Mutating a minibinder against a Bacillota cysteine hydrolase

The target, a cysteine hydrolase family protein from Bacillota, possibly a single domain: MPVIYIRHESLQGTFFNPNTDGEQIHHDIKPLDTETVIVKHEPNSFYETDLQNKLVENEITELVVCGMMTHMCIDTTIRAAKDYGYEITLISDGCATKDLEWNGVTLPASLIQSTYMASLNQKFANIKLGAEIF

The starting 72-residue minibinder: NRPGWALIPILPPLKDLSKTEQDRRLAAEMRAKLHPVLSLLAVAEGRDEKAVVEPDADGEYLDARPVPPDAN

Modelled complex:
């Protein structure tokens, strides 16, 4: 199964660099030399990226999605992928998010996680544990 | 054994992971969620290396993700 990494780059271009404090964590999850890495600047992984071209080039029709953050990059990317006609499996135990705040109310990360899984379920993605796929 | 499938790990914009404790916790959370998924895929594809950084008994680190066979 090919692995296509999506790296979100901020205005500073701060991706996980092997030479920073993040490098120890990054080497555990780093791409293999043969694996494609696509850089994005917006939450939607398809927006102004080569992702769609790479998926077509590799004859991909089924996406297995994981990573961060569930409420932002995961959510936006899955909805865009569904509009492209992909079948999508979302690995619920391979995703994480953070606490959000709205009108002075803290929404715990666990509530955010459950809310977005419920919202994406069936209509946009098949929600699975990693052990159910591999 | 799954033609037309791809794994899509999405990595967040980690601007400066040393600035705050919350940034460091977010980076640790990302590793904790993604590492098991990549390890499960490696095992399923007949690779027995794990994305593990703990040293072996000799203090040597193993490659987190092996190069696929015949991938040269």
């Amino acid at each position: 199964m090919p692995v296509i990494y999506i790296r979100h780059e901020s205005l500073q271009g701060t991706f996980f660099n092997p030479n920073t404090d993040g490098e120890q964590i990054h080497h555990d999850i780093k791409p293999l030399d043969t694996e494609t890495v696509i850089v994005k600047h917006e939450p939607n992984s398809f927006y102004e990226t080569d992702l769609q071209n790479k998926l077509v080039e590799n004859e991909i029709t089924e996406l297995v999605v994981c990573g961060m953050m569930t409420h932002m990059c995961i959510d936006t990317t899955i909805r865009a992928a569904k509009d492209y006609g992909y079948e999508i499996t979302l690995i619920s135990d391979g995703c994480a998010t953070k606490d959000l705040e709205w009108n002075g109310v803290t929404l715990p990360a666990s509530l955010i996680q459950s809310t977005y899984m419920a919202s994406l379920n069936q209509k946009f993605a098949n929600i699975k544990l990693g052990a159910e796929i591999f | 054994n799954r033609p037309g499938w791809a794994l899509i790990p999405i990595l967040p914009p980690l601007k400066d992971l040393s600035k705050t404790e919350q940034d460091r916790r977010l980076a640790a959370e990302m590793r904790a969620k993604l590492h098991p998924v990549l390890s499960l895929l490696a095992v399923a594809e007949g690779r027995d290396e794990k994305a593990v950084v703990e040293p072996d008994a000799d203090g040597e680190y193993l490659d987190a993700r092996p190069v696929p066979p015949d991938a040269n």

The binder's first strand, Trp5 to Leu11, lay between target residues 2–8 and 61–68, hydrogen-bonding to both backbones. Its helix ran past target Ile29, Met68, Ala96 and Phe134. All structures and binding changes were computed, and none was confirmed by experiment. Each variant was compared with its parent, the best design so far.

Checked in silico, L26I with E29Q looked like a wash. Ile26 kept leucine's hydrophobic contact with target Met68, while the uncharged Gln29 only grazed target Ala96 and Thr97.

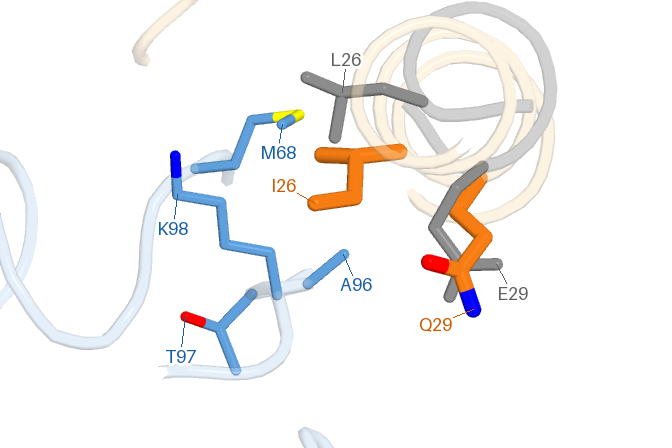
L26I and E29Q near target Met68, Ala96 and Thr97, with old side chains gray, new ones orange and target residues blue. These views use one predicted model apiece and draw its polar contacts as dashes; the discussion ignores those that don't recur across predictions.

When L14I and L40I were introduced, predicted binding weakened greatly. Ile14 merely brushed the target loop around Ile25. In the helix, Ile40 kept target Phe134 but lost Gly130. Branching near the backbone may suit that helix poorly, though neither mutation was tested alone.

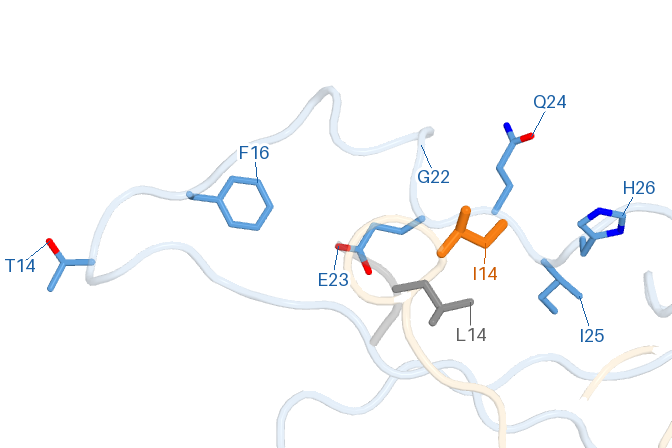
L14I beside target Gly22 through His26.

With I8Q and P68E, the binder's modelled hold loosened. Gln8 kept the strand's backbone bonds but lost target Ile4 and Leu63, placing a polar amide by Ile6 and Leu51, where it was probably poorly satisfied. Glu68 also gave up proline's contact with target Leu32.

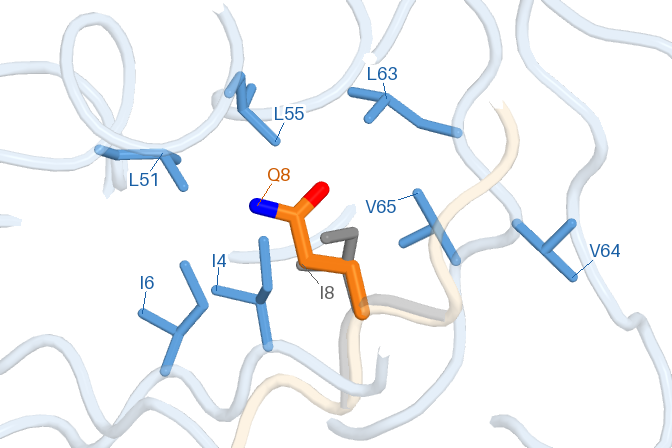
I8Q among target Ile4, Ile6, Leu51 and Leu63.

Given R31P and L41A, the binder was expected to bind worse. Pro31 touched target His26 but forfeited the salt bridge to Asp28, and proline tends to disrupt helices. The smaller Ala41 retained target Phe134 but no longer reached Met1. Either could have been responsible.

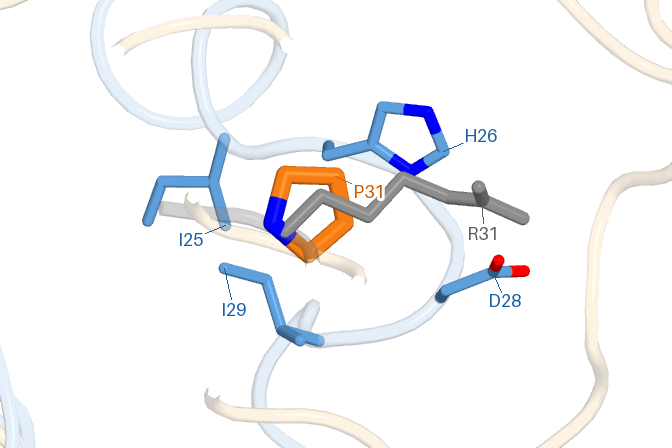
R31P near target His26 and Asp28.

The computed verdict on P12R was inconsequential. Arg12, in the loop after the strand, kept target Met68 and reached His8, but the binder's Pro13 lost His8, suggesting an even trade.

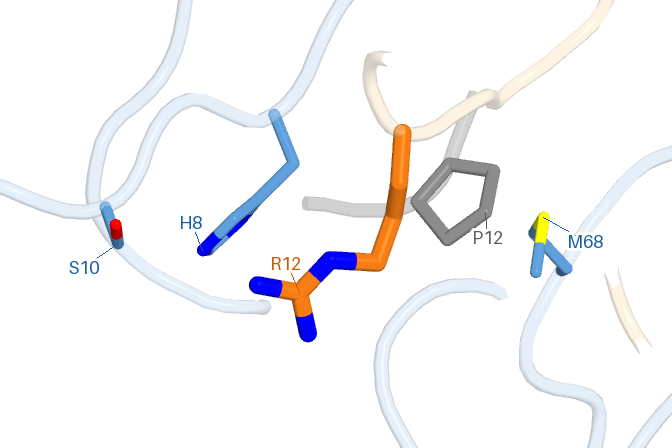
P12R beside target His8 and Met68.

E54D was predicted to be affinity-neutral. Neither acid made lasting contact with the target from the binder's second strand.

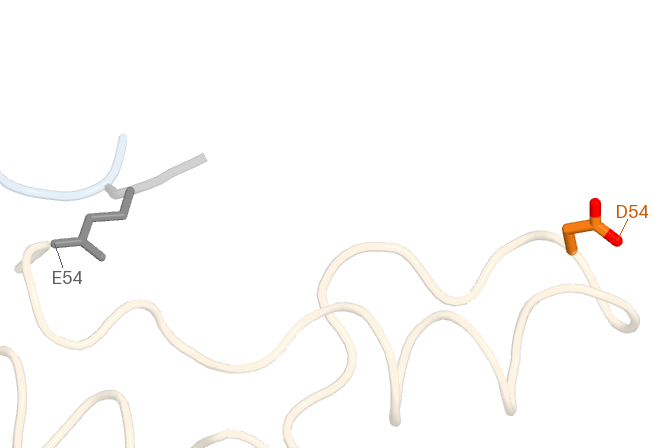
E54D, with the old binder laid onto the new pose and no target residue close enough to draw.

In silico, K33Y with L38M looked like a large downgrade. Tyr33 added target Ala96 to lysine's contacts with Gly94 and Cys95, while Met38 left target Ile29 and scarcely reached Tyr5. The binder's Arg2 and Pro9 also lost contacts, so the helix mutations may have disturbed the wider fit.

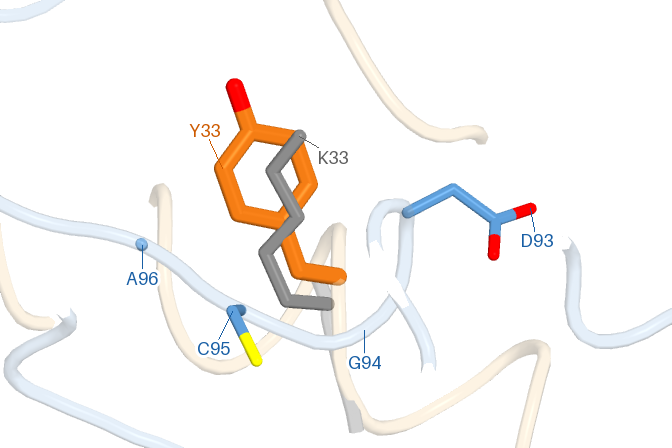
K33Y against target Gly94, Cys95 and Ala96.

Introducing L26K and A51V weakened predicted binding severely, and the complex could not be modelled reliably. Lys26 put a charge where leucine had met target Met68, a plausible cause. However, Val51, at a position without stable target contact, could have upset the binder's fold.

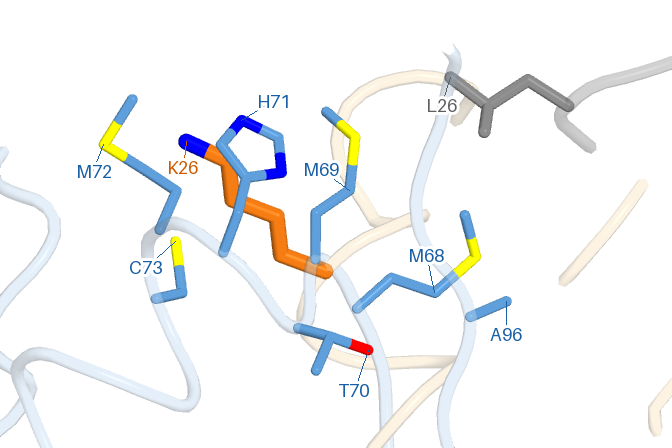
L26K near target Met68 and Met69, with the variant laid onto the earlier design's pose.

With L26M and A28I, the computed hold was essentially unchanged. Met26 preserved the contact with target Met68, and position 28 stayed off the interface. Leucine, isoleucine and methionine thus all seemed acceptable at binder position 26.

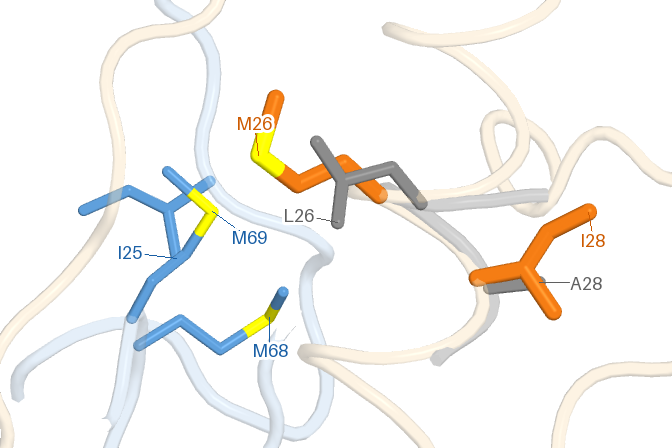
L26M and A28I near target Ile25, Met68 and Met69.

Given G4N and I10M, the binder was predicted to bind worse. Asn4 added a hydrogen bond to the backbone of target Glu59, and Met10 added Cys73 to the pocket formed by target Ile6, Ile74 and Thr77. Yet the binder's Arg2 lost target Met1 and Ile133. Extra contacts did not guarantee a better design.

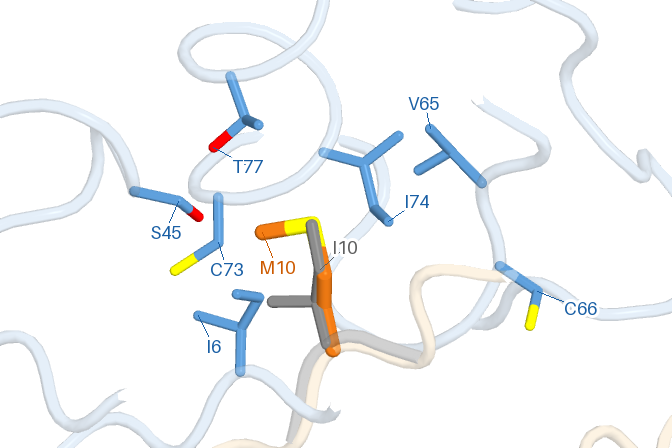
I10M among target Ile6, Cys73, Ile74 and Thr77.

The computed verdict on P36R was beneficial, and this variant became the parent. Proline had made no lasting target contact, whereas Arg36 formed a salt bridge with target Asp93. Binder Leu26, Met30 and Lys33 also gained contacts, so removing a proline from the helix may have mattered apart from the charge.

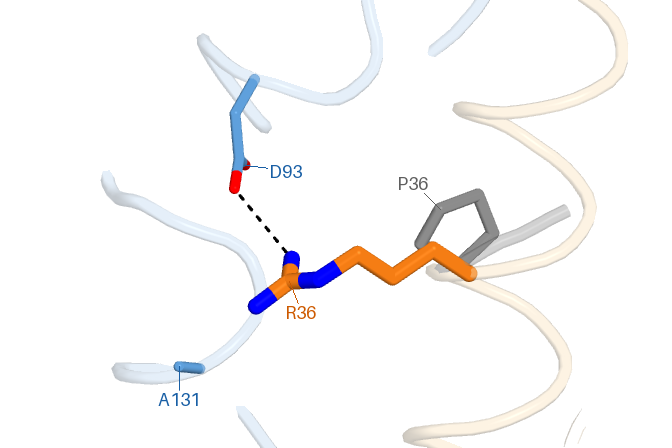
P36R near target Asp93 and Ala131.

P12R with L38F was modelled as affinity-neutral. Arg12 met target Met69 in place of Met68, and Phe38 exchanged target Ile29 for Val3 and Tyr5. The binder's Arg2 lost contacts with both target ends, perhaps offsetting any gain.

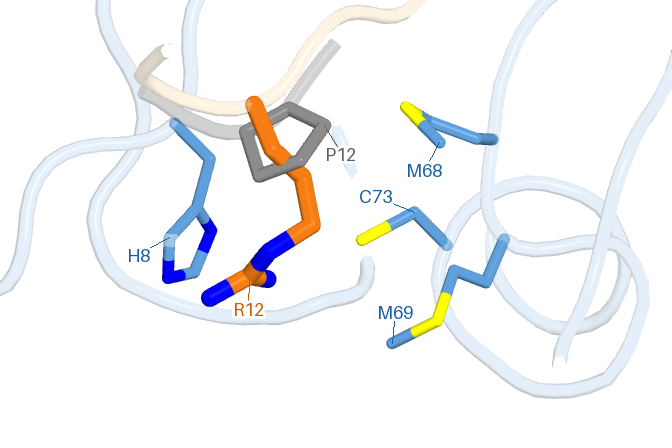
P12R near target Met68 and Met69.

Checked in silico, D63R looked like a wash. Arg63, on the binder's third strand, made a new salt bridge with target Glu35, but binder Arg31 lost target His26 and binder Leu38 lost target Ile29. The mutation was not kept.

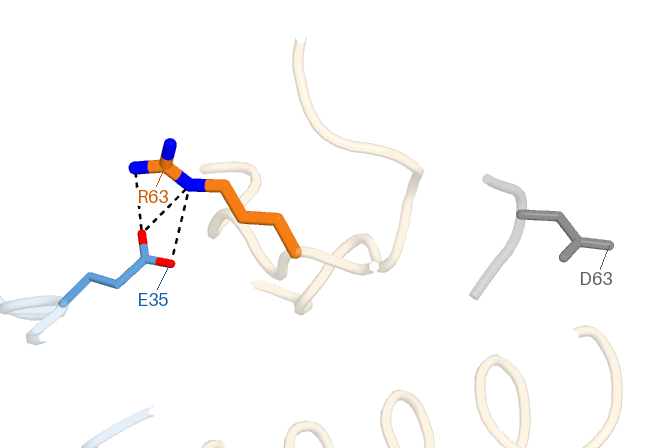
D63R near target Glu35, with the old binder laid onto the new pose.

When W5Y and R36V were introduced, predicted binding was essentially unchanged. Tyr5 covered target Met1, Glu62 and Val64 as tryptophan had. Val36 gave up the salt bridge to target Asp93, suggesting that the earlier gain owed more to replacing proline than to adding charge.

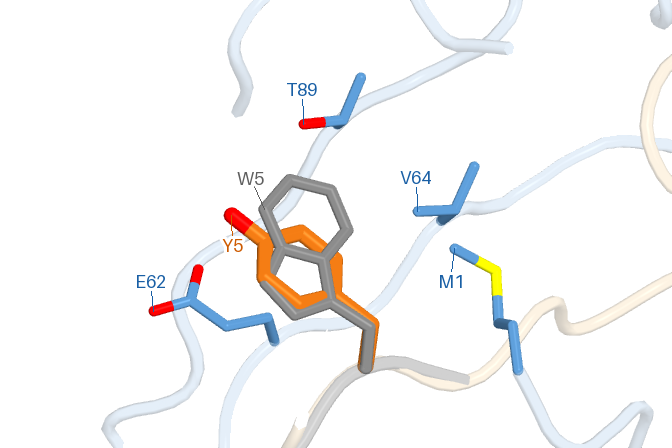
W5Y against target Met1, Glu62 and Val64.

With D70G, the modelled hold stayed about the same. Neither residue engaged the target from this loop near the binder's C terminus.

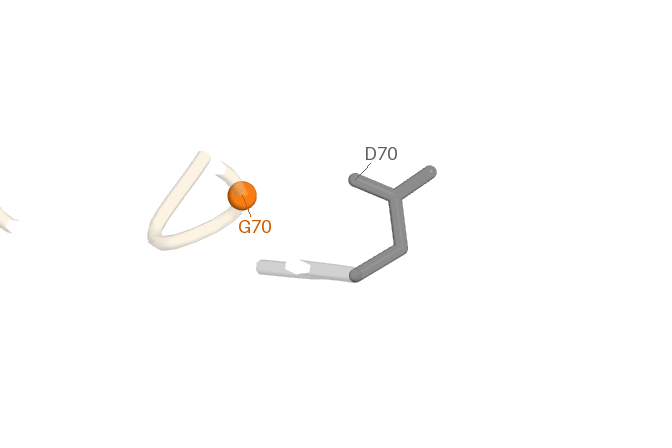
D70G, with the old binder laid onto the new pose and no target residue close enough to draw.

Given I8L, the binder was expected to bind no differently. Leu8 kept the backbone bonds and target Ile6 and Leu63, swapping Ile4 for Leu51. This greasy pocket apparently accepted either isomer.

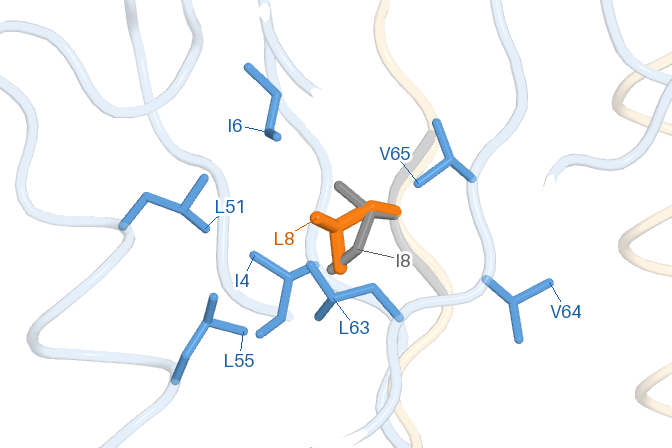
I8L among target Ile4, Ile6, Leu51 and Leu63.

The computed verdict on L62F was inconsequential. Like leucine, Phe62 only skimmed target Asp28. The bridge from binder Arg36 to target Asp93 disappeared without evident cost, again suggesting that it was dispensable.

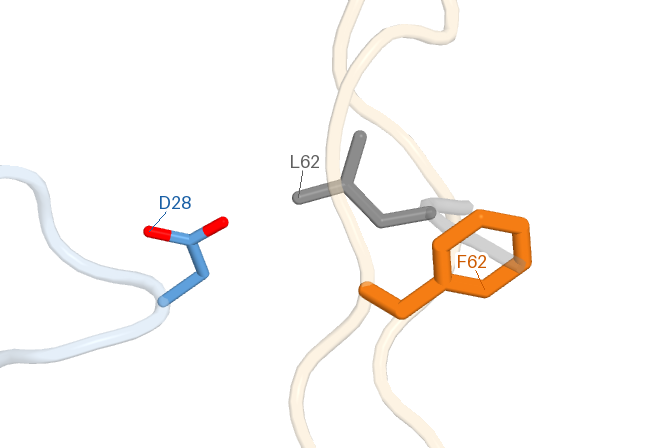
L62F near target Asp28.

L38F with D63R was predicted to enhance affinity, and both were kept. Phe38 left target Ile29 to set its ring against Val3 and Tyr5, while Arg63 paired with target Glu35. Binder Asp56 and Tyr61 also engaged target Arg7. D63R alone had been neutral, as had L38F with P12R, so the benefit may have required the combination, although L38F was never tested alone.

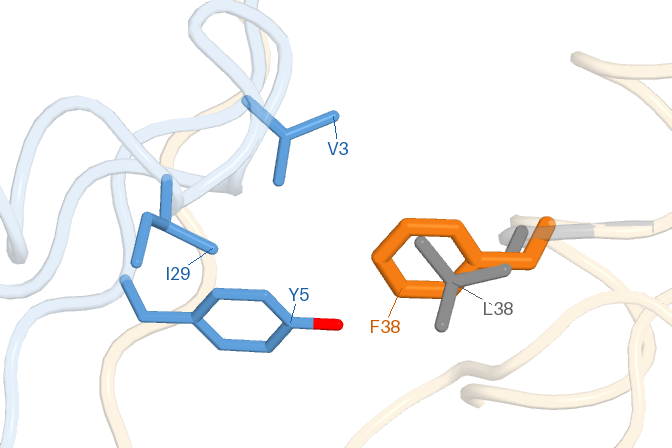
L38F near target Val3, Tyr5 and Ile29.

The best design carried P36R, L38F and D63R, and was predicted to bind far better than the starting one: NRPGWALIPILPPLKDLSKTEQDRRLAAEMRAKLHRVFSLLAVAEGRDEKAVVEPDADGEYLRARPVPPDAN

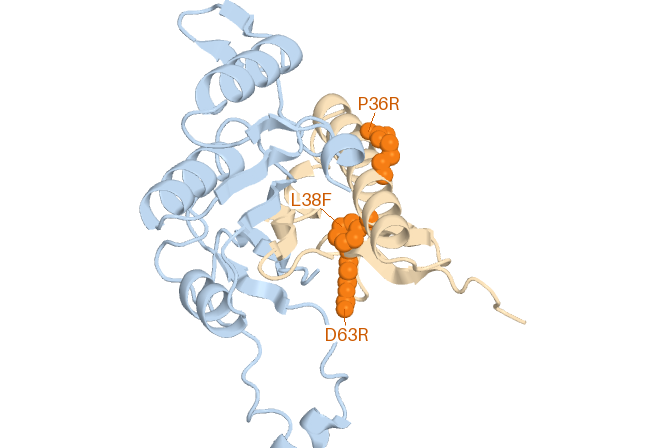
The whole final complex, with the target pale blue, the binder pale orange and side chains that differ from the start as orange spheres.

For this target, the predictions favor a binder strand bonded to the target's backbone along both edges. Its side chains should stay as modelled here: an aromatic at position 5 over target Val64, isoleucine or leucine at 8 by target Ile6 and Leu63, and isoleucine at 10 by target Ile74 and Thr77. Along the helix, they favor a hydrophobic residue at 26 against target Met68, something other than proline at 36, and retaining Leu40 and Leu41 against target Phe134. They also favor Phe38 against target Val3 and Tyr5, combined with Arg63 opposite target Glu35.

The likeliest things to avoid are a polar side chain at binder position 8, a charge at 26, tyrosine at 33 together with methionine at 38, and proline within the helix, though most of that evidence came from paired mutations. Changes at binder positions 54, 62 and 70 offered little, and a new salt bridge alone did not ensure a predicted gain.